# Nanobody mutations at the edge of a BON domain

An arginine reaches from a helix toward an exposed strand, placing a positive charge beside backbone that a binder can pair with. This site belongs to the target, a BON domain-containing protein from Pseudomonadota, and the binder is a 120-residue nanobody. All structures and binding effects here are computed, and only experiments could confirm them.

Target sequence: MDYFKNESEVMIIKGQNHDLNIENRLDRVSLYGSVDITHDQEGLAQALRLKRVVDGMVSALSEEQGRGMLPDKVAPAMGNE

Starting nanobody: EVQLVESGGGVVQPGGSLRLSCAASGFTFGDYDMSWVRQAPGKGPEWVSSISKDGGIEYYADSVKGRFTISRDNSKNTLYLQMNSLRPEDTALYYCAREIGEGEIRLDKSSQGTLVTVSS

Modelled complex:
Amino acid sequence: MDYFKNESEVMIIKGQNHDLNIENRLDRVSLYGSVDITHDQEGLAQALRLKRVVDGMVSALSEEQGRGMLPDKVAPAMGNE
Amino acid sequence: EVQLVESGGGVVQPGGSLRLSCAASGFTFGDYDMSWVRQAPGKGPEWVSSISKDGGIEYYADSVKGRFTISRDNSKNTLYLQMNSLRPEDTALYYCAREIGEGEIRLDKSSQGTLVTVSS
Repeated sequence: MDYFKNESEVMIIKGQNHDLNIENRLDRVSLYGSVDITHDQEGLAQALRLKRVVDGMVSALSEEQGRGMLPDKVAPAMGNE
Repeated sequence: EVQLVESGGGVVQPGGSLRLSCAASGFTFGDYDMSWVRQAPGKGPEWVSSISKDGGIEYYADSVKGRFTISRDNSKNTLYLQMNSLRPEDTALYYCAREIGEGEIRLDKSSQGTLVTVSS
């Protein structure tokens, strides 16, 4: 996923009962839903998937900060369009 | 040799459903993330959806989220795309592809695709 680079990508991390949804936008990434991190090998695999996502977002934000292109704050979402 | 054979395309009305299949051979299917890419007449390729090698993560273009569902069965070396609430703009030739690098998808030119036509 090209974090913050398009509004065209959605990621779903599959859980046993519920899913975590991750929606890409230019001004934000929205994470919503739920997943369990069980105390077993499957839980480790799931935690590693989440780590990979968070690391990707941190890398994208850090790159933009290093280029002086990261604003202090984005405007709040205004209206639903 | 690597082979990806798409099937399940057809002509449907707007709002209809189709299920695409991709039979894979010539490589270890379970080692690769897989993708669906479509190409409408006169346009360049458009990424539609991807799924991780273990099926734990699904990826969708925003234009198809909530309407399309990607899945895989590694025991059958098969990738699927369930397409619901089809629209005329979904009309395209649909290809499956394997991901060969981080974030990069290359179409296998030996793949013929399966045609989906959505018309009223």

Numbering runs sequentially along each chain and follows no antibody scheme. At the start, binder Gly56, Glu58, Tyr60 and Asp62 form backbone hydrogen bonds with target Lys14, Ile12, Val10 and Ser8, respectively. Binder Asp54 makes a salt bridge with the helix arginine, Arg49. Each candidate carries two mutations in the parent sequence, meaning the best nanobody so far.

## The strand edge and target Arg49

Could aspartate 54 to asparagine, with glutamate 58 to threonine, weaken the interaction?

Result: Unlikely; predicted binding stays similar, and the parent sequence is kept. The nanobody adopts a different pose, giving up salt bridges to target Arg49 and Lys14 and the backbone bond to target Ile12. Neither new residue finds a steady partner, so the contacts do not explain the even outcome.

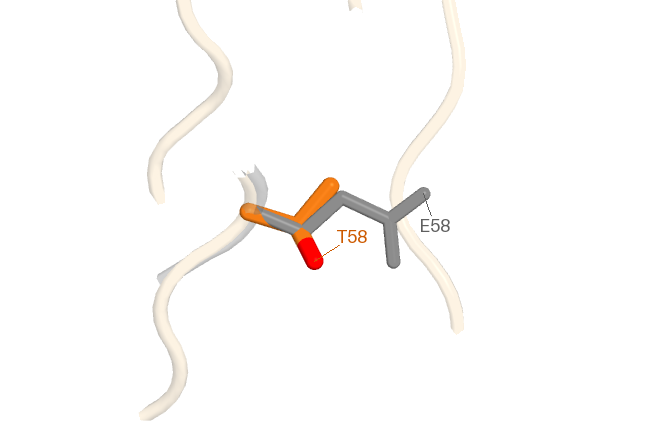
Glutamate 58 to threonine, with the old binder laid onto the new pose, the old side chain gray and the new one orange; target residues, blue in close-ups, are too distant to draw here. In every panel, a dashed line is a polar contact in that particular model; a bond that most other predictions lack is treated as absent in the text.

Does glycine 55 to glutamine, with glycine 56 to tyrosine, sacrifice binding strength?

Result: No, predicted strength improves, and both mutations enter the parent sequence. Tyr56 keeps glycine's backbone bond to target Lys14 and adds packing against target Arg49, while position 55 still only grazes that lysine. An aromatic ring suits arginine's flat, charged end, which may account for the gain.

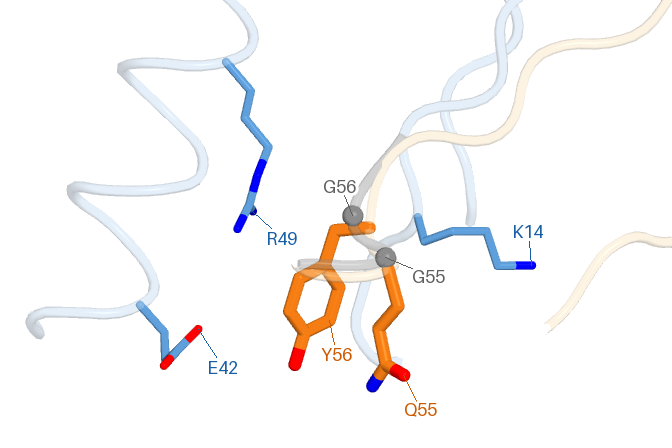
Glycine 55 to glutamine and glycine 56 to tyrosine, with target Lys14, Glu42 and Arg49.

True or false: tyrosine 56 to glycine, with isoleucine 57 to threonine, strengthens binding?

Result: False; modelled binding gets weaker. In the parent sequence, both residues lean on target Arg49, with Tyr56 also bonding to target Lys14 and Ile57 touching target Met11. The pose shifts and neither replacement holds a contact, perhaps because the smaller side chains offer too little packing surface.

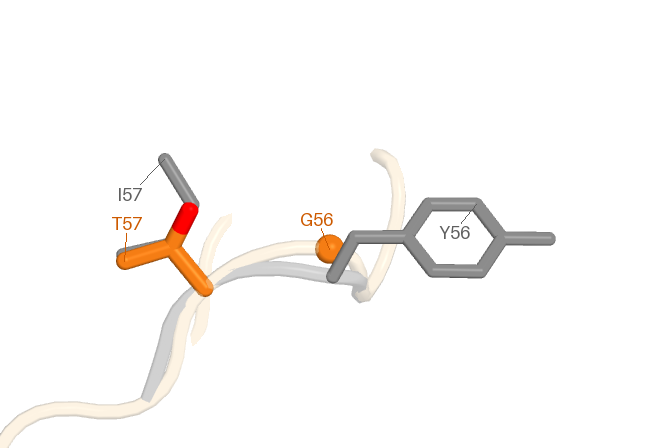
Tyrosine 56 to glycine and isoleucine 57 to threonine, with the old binder laid onto the new pose.

Does the candidate with aspartate 54 to glutamate and tyrosine 56 to phenylalanine gain or lose affinity?

Result: It loses predicted affinity. Phe56 preserves tyrosine's contacts, but Glu54 drops the salt bridge to target Arg49, and one gained between binder Asp62 and target Arg25 does not compensate. Glutamate's extra carbon may misplace the charge, though the missing tyrosine hydroxyl could also matter.

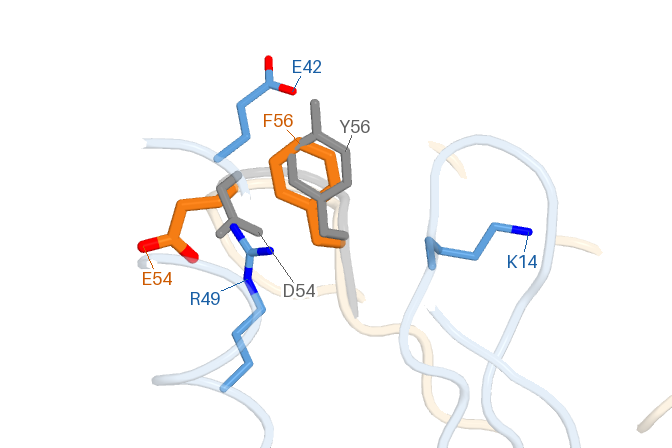
Aspartate 54 to glutamate and tyrosine 56 to phenylalanine, with target Lys14, Glu42 and Arg49.

Could tyrosine 56 to tryptophan, with isoleucine 57 to aspartate, weaken the interaction?

Result: Yes, it is predicted to weaken greatly. No reliable pose emerges to compare with the earlier contacts on target Met11, Lys14 and Arg49. A bulkier ring beside a short, charged side chain may fit this surface poorly.

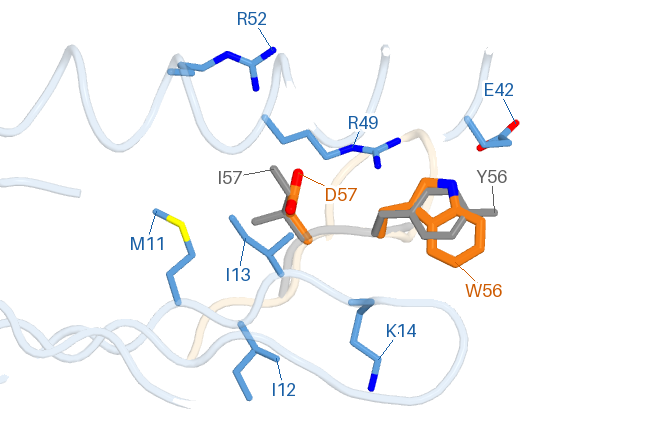
Tyrosine 56 to tryptophan and isoleucine 57 to aspartate, laid onto the earlier pose near target Met11, Lys14, Arg49 and Arg52.

Does aspartate 54 to asparagine, with glutamate 58 to threonine, sacrifice strength now that Gln55 and Tyr56 are present?

Result: Yes, computed strength falls. The pose again changes, and the two positions lose their hold on target Arg49, Ile12 and Lys14. The same pair is neutral in the starting nanobody, so this parent sequence may have more to lose by moving.

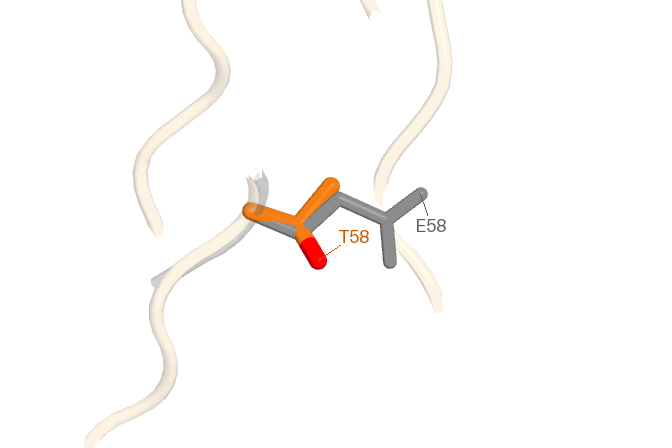
Glutamate 58 to threonine, with the old binder superimposed on the new pose.

True or false: tyrosine 56 to glycine, with glutamate 58 to threonine, strengthens binding?

Result: False; binding is expected to weaken. The nanobody sits differently, without these positions' backbone bonds to target Lys14 and Ile12 or their packing on target Arg49 and Lys14. Both replacements could form such bonds, which suggests that the original side chains help keep the strands aligned.

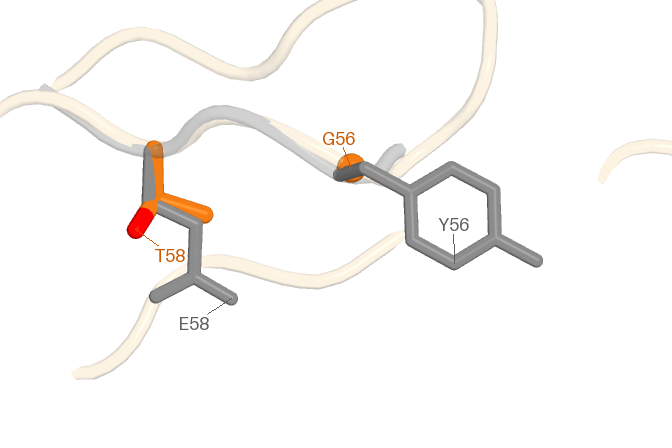
Tyrosine 56 to glycine and glutamate 58 to threonine, with the old binder laid onto the new pose.

Is affinity gained or lost with glutamate 58 to methionine and tyrosine 59 to tryptophan?

Result: Modelled affinity drops. Met58 keeps the contacts with target Ile12 and Lys14 and adds packing on that isoleucine, while Trp59 rests on target Met11 as tyrosine does. The contacts leave the decline unexplained, although removing a negative charge beside the lysine may contribute.

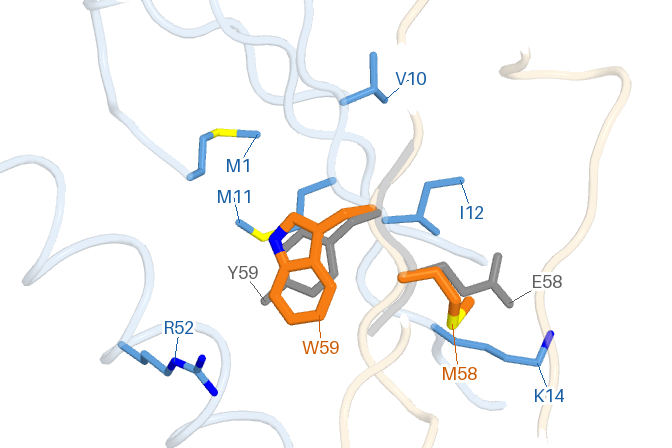
Glutamate 58 to methionine and tyrosine 59 to tryptophan, with target Met11, Ile12 and Lys14.

Could tyrosine 56 to aspartate, with isoleucine 57 to tryptophan, weaken the interaction?

Result: Yes, the predicted loss is large. The pose changes, and neither position retains its contacts with target Met11, Lys14 or Arg49. Aspartate lacks a ring to lay against the arginine, and tryptophan may be too bulky for isoleucine's place.

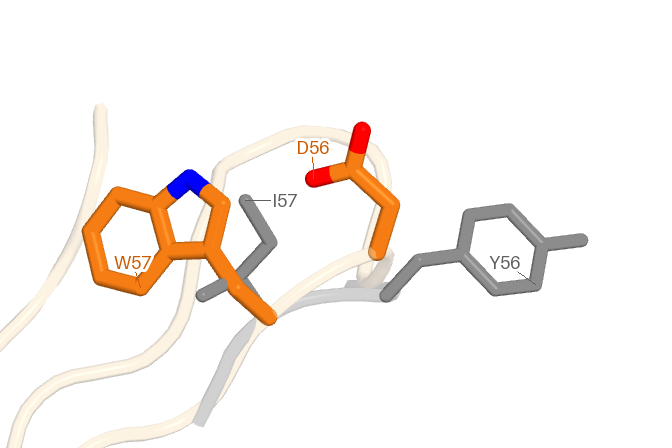
Tyrosine 56 to aspartate and isoleucine 57 to tryptophan, with the old binder laid onto the new pose.

## Between target Met11 and the helix

Does isoleucine 57 to glutamate, with isoleucine 105 to lysine, sacrifice binding strength?

Result: No, computed strength improves, and the parent sequence takes both mutations. Glu57 preserves the packing on target Met11 and Arg49 and adds a salt bridge to target Arg52. Its carbon stem appears to stand in for isoleucine while its tip reaches the charge. Position 105 has no stable contact before or after, though its effect is not tested separately.

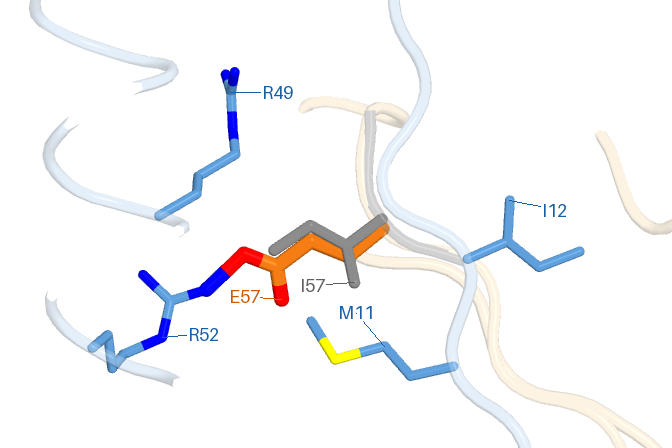
Isoleucine 57 to glutamate, with target Met11, Ile12, Arg49 and Arg52.

True or false: tyrosine 56 to leucine, with glutamate 57 to aspartate, strengthens binding?

Result: False; predicted binding is far weaker. The candidate cannot be placed with confidence, so any explanation is tentative. Aspartate may be too short to both cover target Met11 and reach target Arg52, and leucine removes the ring beside target Arg49.

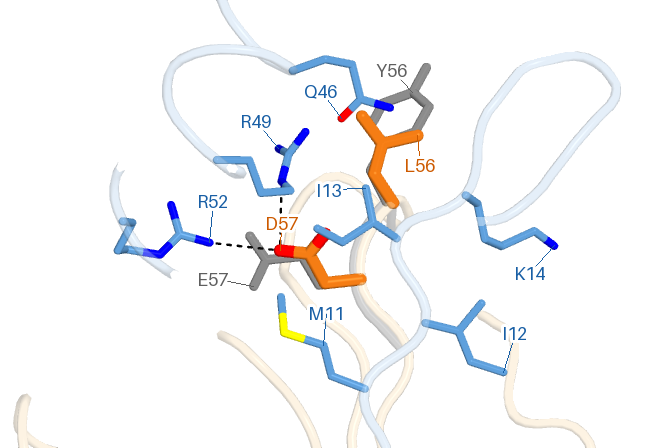
Tyrosine 56 to leucine and glutamate 57 to aspartate, with target Met11, Lys14, Arg49 and Arg52.

## The nanobody loops around the paired strands

Does the candidate with aspartate 33 to tyrosine and glycine 103 to tyrosine gain or lose affinity?

Result: It gains predicted affinity and becomes the parent sequence. Where glycine has no lasting contact, Tyr103 lies against target Met1 and Glu9 and hydrogen-bonds to the latter. Binder Lys105 now forms a salt bridge with that same glutamate. This wider interface plausibly explains the gain, although position 33, with no steady contact in either form, could help indirectly.

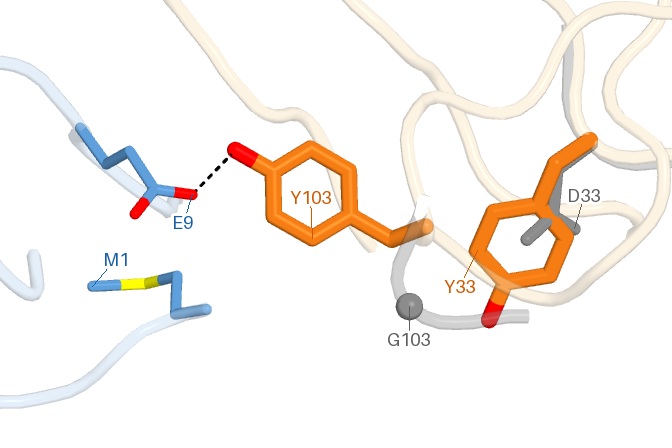
Aspartate 33 to tyrosine and glycine 103 to tyrosine near target Met1 and Glu9, with the old binder laid onto the new pose.

Could aspartate 54 to tryptophan, with tyrosine 59 to isoleucine, weaken the interaction?

Result: Yes, modelled binding weakens sharply. Trp54 cannot form the salt bridge to target Arg49, and Ile59 keeps target Met11 but loses target Met1. The disturbance seems to spread: binder Glu57 leaves target Met11, and binder Tyr103 loses its packing on target Met1 and its hydrogen bond to target Glu9.

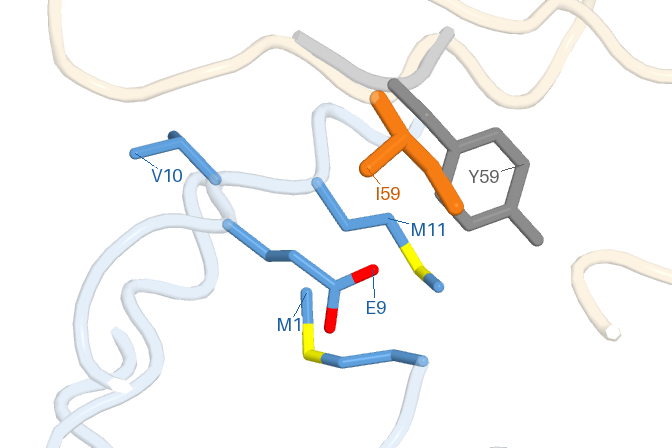
Tyrosine 59 to isoleucine, with target Met1, Glu9, Val10 and Met11.

Does tyrosine 103 to methionine, with lysine 105 to aspartate, sacrifice binding strength?

Result: Yes, strength is expected to fall. The contacts these positions make with target Met1 and Glu9 disappear. Methionine cannot donate tyrosine's hydrogen bond, and aspartate probably repels the glutamate that lysine attracts.

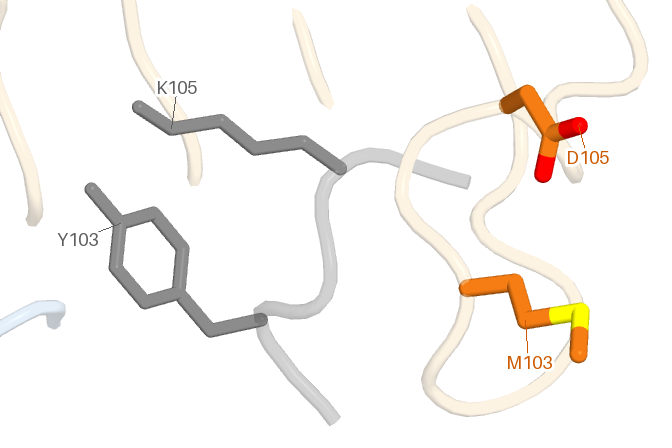
Tyrosine 103 to methionine and lysine 105 to aspartate, with the old binder laid onto the new pose.

True or false: glutamate 57 to arginine, with tyrosine 103 to lysine, strengthens binding?

Result: False; computed binding is much weaker, and no dependable pose is found. In the earlier arrangement, Arg57 would bring a positive charge up to target Arg49 and Arg52, likely turning attraction into repulsion. Lys103 also lacks the ring that covers target Met1 and Glu9.

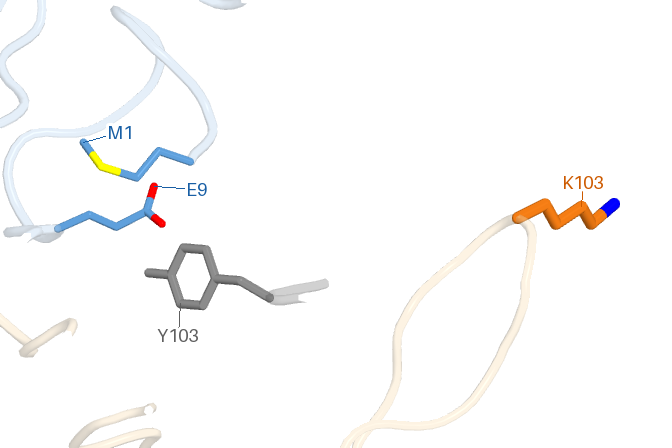
Tyrosine 103 to lysine, laid onto the earlier pose beside target Met1 and Glu9.

Is affinity gained or lost with aspartate 54 to glutamine and glutamate 57 to threonine?

Result: Much of the predicted affinity is lost. Both salt bridges to the target helix vanish, leaving Gln54 without a steady partner and Thr57 touching only target Met11. Binder Tyr103 also lets go of target Met1 and Glu9, suggesting that the two acids help position the rest of the interface.

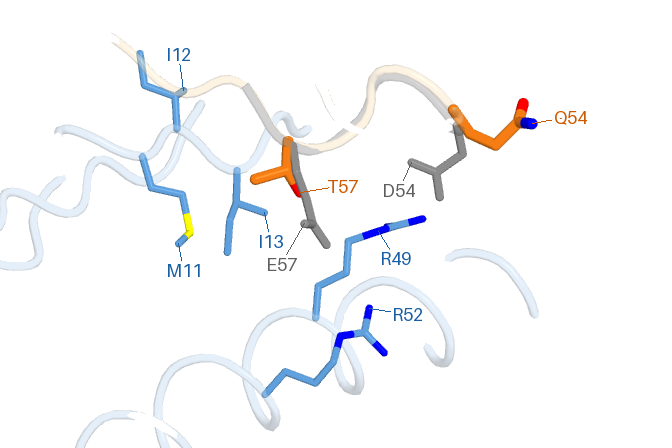
Aspartate 54 to glutamine and glutamate 57 to threonine, with target Met11, Arg49 and Arg52.

Could aspartate 54 to glutamate, with tyrosine 103 to isoleucine, weaken the interaction?

Result: Yes, the modelled weakening is large. Glu54 again misses target Arg49, and Ile103 keeps none of tyrosine's contacts with target Met1 and Glu9. Binder Glu104 gains a hydrogen bond to the backbone of target Met1, apparently too little to offset losses in two places.

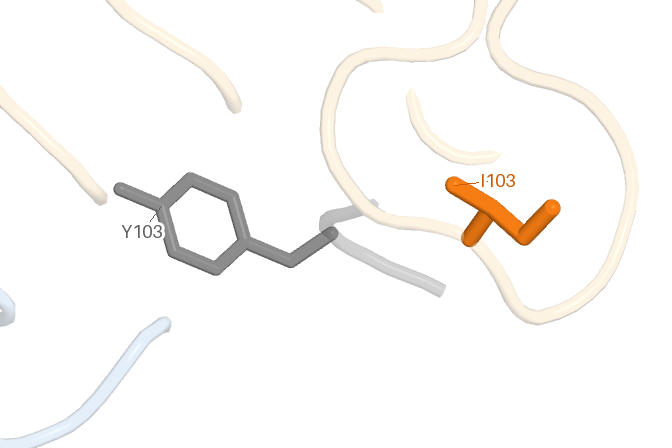
Tyrosine 103 to isoleucine, with the old binder superimposed on the new pose.

## Side chains along target Ile12 to Lys14

Does tyrosine 56 to leucine, with glutamate 57 to leucine, sacrifice binding strength?

Result: Yes, predicted strength declines. Leu56 retains the backbone bond to target Lys14 and the packing on target Arg49. Leu57 also touches that arginine, but trades target Met11 for target Ile13 and forfeits the salt bridge to target Arg52. Nonpolar packing seems an incomplete substitute for the ring and the charge.

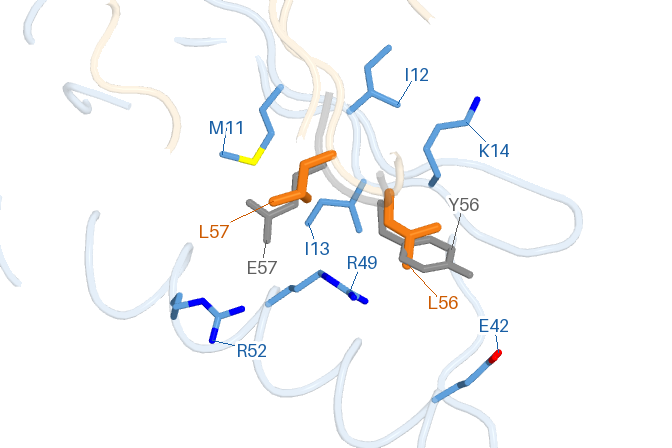
Tyrosine 56 to leucine and glutamate 57 to leucine, with target Met11, Ile13, Lys14, Arg49 and Arg52.

True or false: tyrosine 56 to tryptophan, with glutamate 58 to phenylalanine, strengthens binding?

Result: False; binding is computed to be far weaker. The old contacts persist, while Trp56 adds packing on target Lys14, Phe58 on target Ile12, and binder Trp47 on target Glu9. These contacts do not account for the loss; crowding or the missing negative charge near the lysine might.

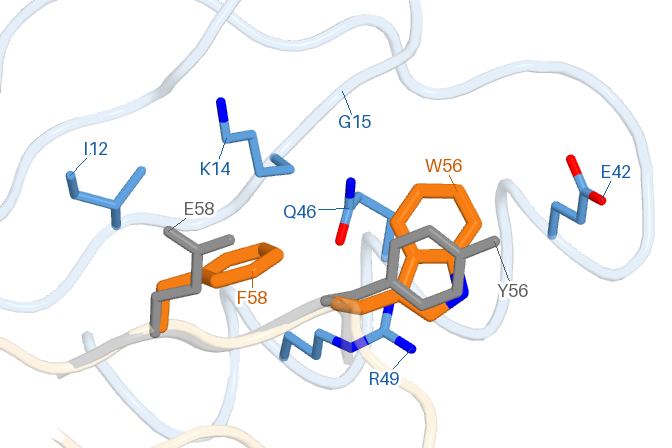
Tyrosine 56 to tryptophan and glutamate 58 to phenylalanine, with target Ile12, Lys14 and Arg49.

## The whole interface

The best design is the candidate that adds Tyr33 and Tyr103 to the earlier Gln55, Tyr56, Glu57 and Lys105. It is predicted to bind far better than the starting nanobody, and its interface is modelled with confidence.

Final nanobody: EVQLVESGGGVVQPGGSLRLSCAASGFTFGDYYMSWVRQAPGKGPEWVSSISKDQYEEYYADSVKGRFTISRDNSKNTLYLQMNSLRPEDTALYYCAREIGEYEKRLDKSSQGTLVTVSS

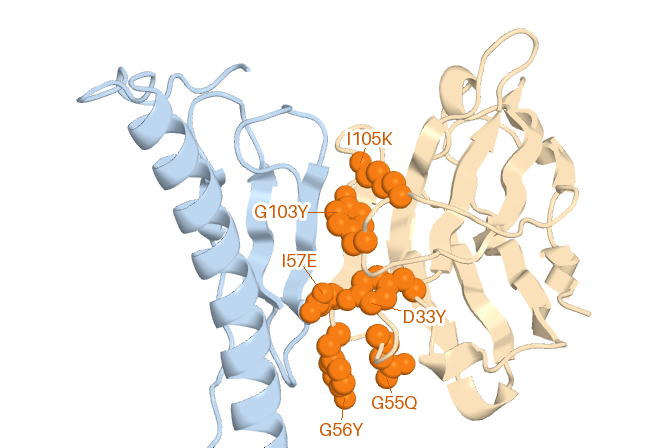
The final complex, with the target pale blue, the binder pale orange and the side chains that differ from the start as orange spheres.

What does this target want from a binder? The predictions favor backbone pairing of binder positions 56, 58, 60 and 62 with the target's exposed edge, backed by acids facing its helix: Asp54 for target Arg49, and Glu57 for target Arg52. They also favor Tyr56 against target Arg49, Glu58 beside target Lys14, and Tyr59 over target Met1 and Met11. Toward the target's N-terminus, a hydrogen-bonding ring at binder position 103 and a positive charge at 105 suit target Glu9. Binder Lys65, never varied, engages target Val10, Glu23 and Tyr32.

Because the mutations come in pairs, preferences at single positions remain inferences. On that footing, the predictions favor a binder that avoids lengthening or neutralizing Asp54, placing a short or positive side chain at 57, making 58 hydrophobic, or removing the ring at 103. They also argue against tryptophan at 54, 56, 57 or 59, since every candidate carrying one there fares worse, even when it adds contacts.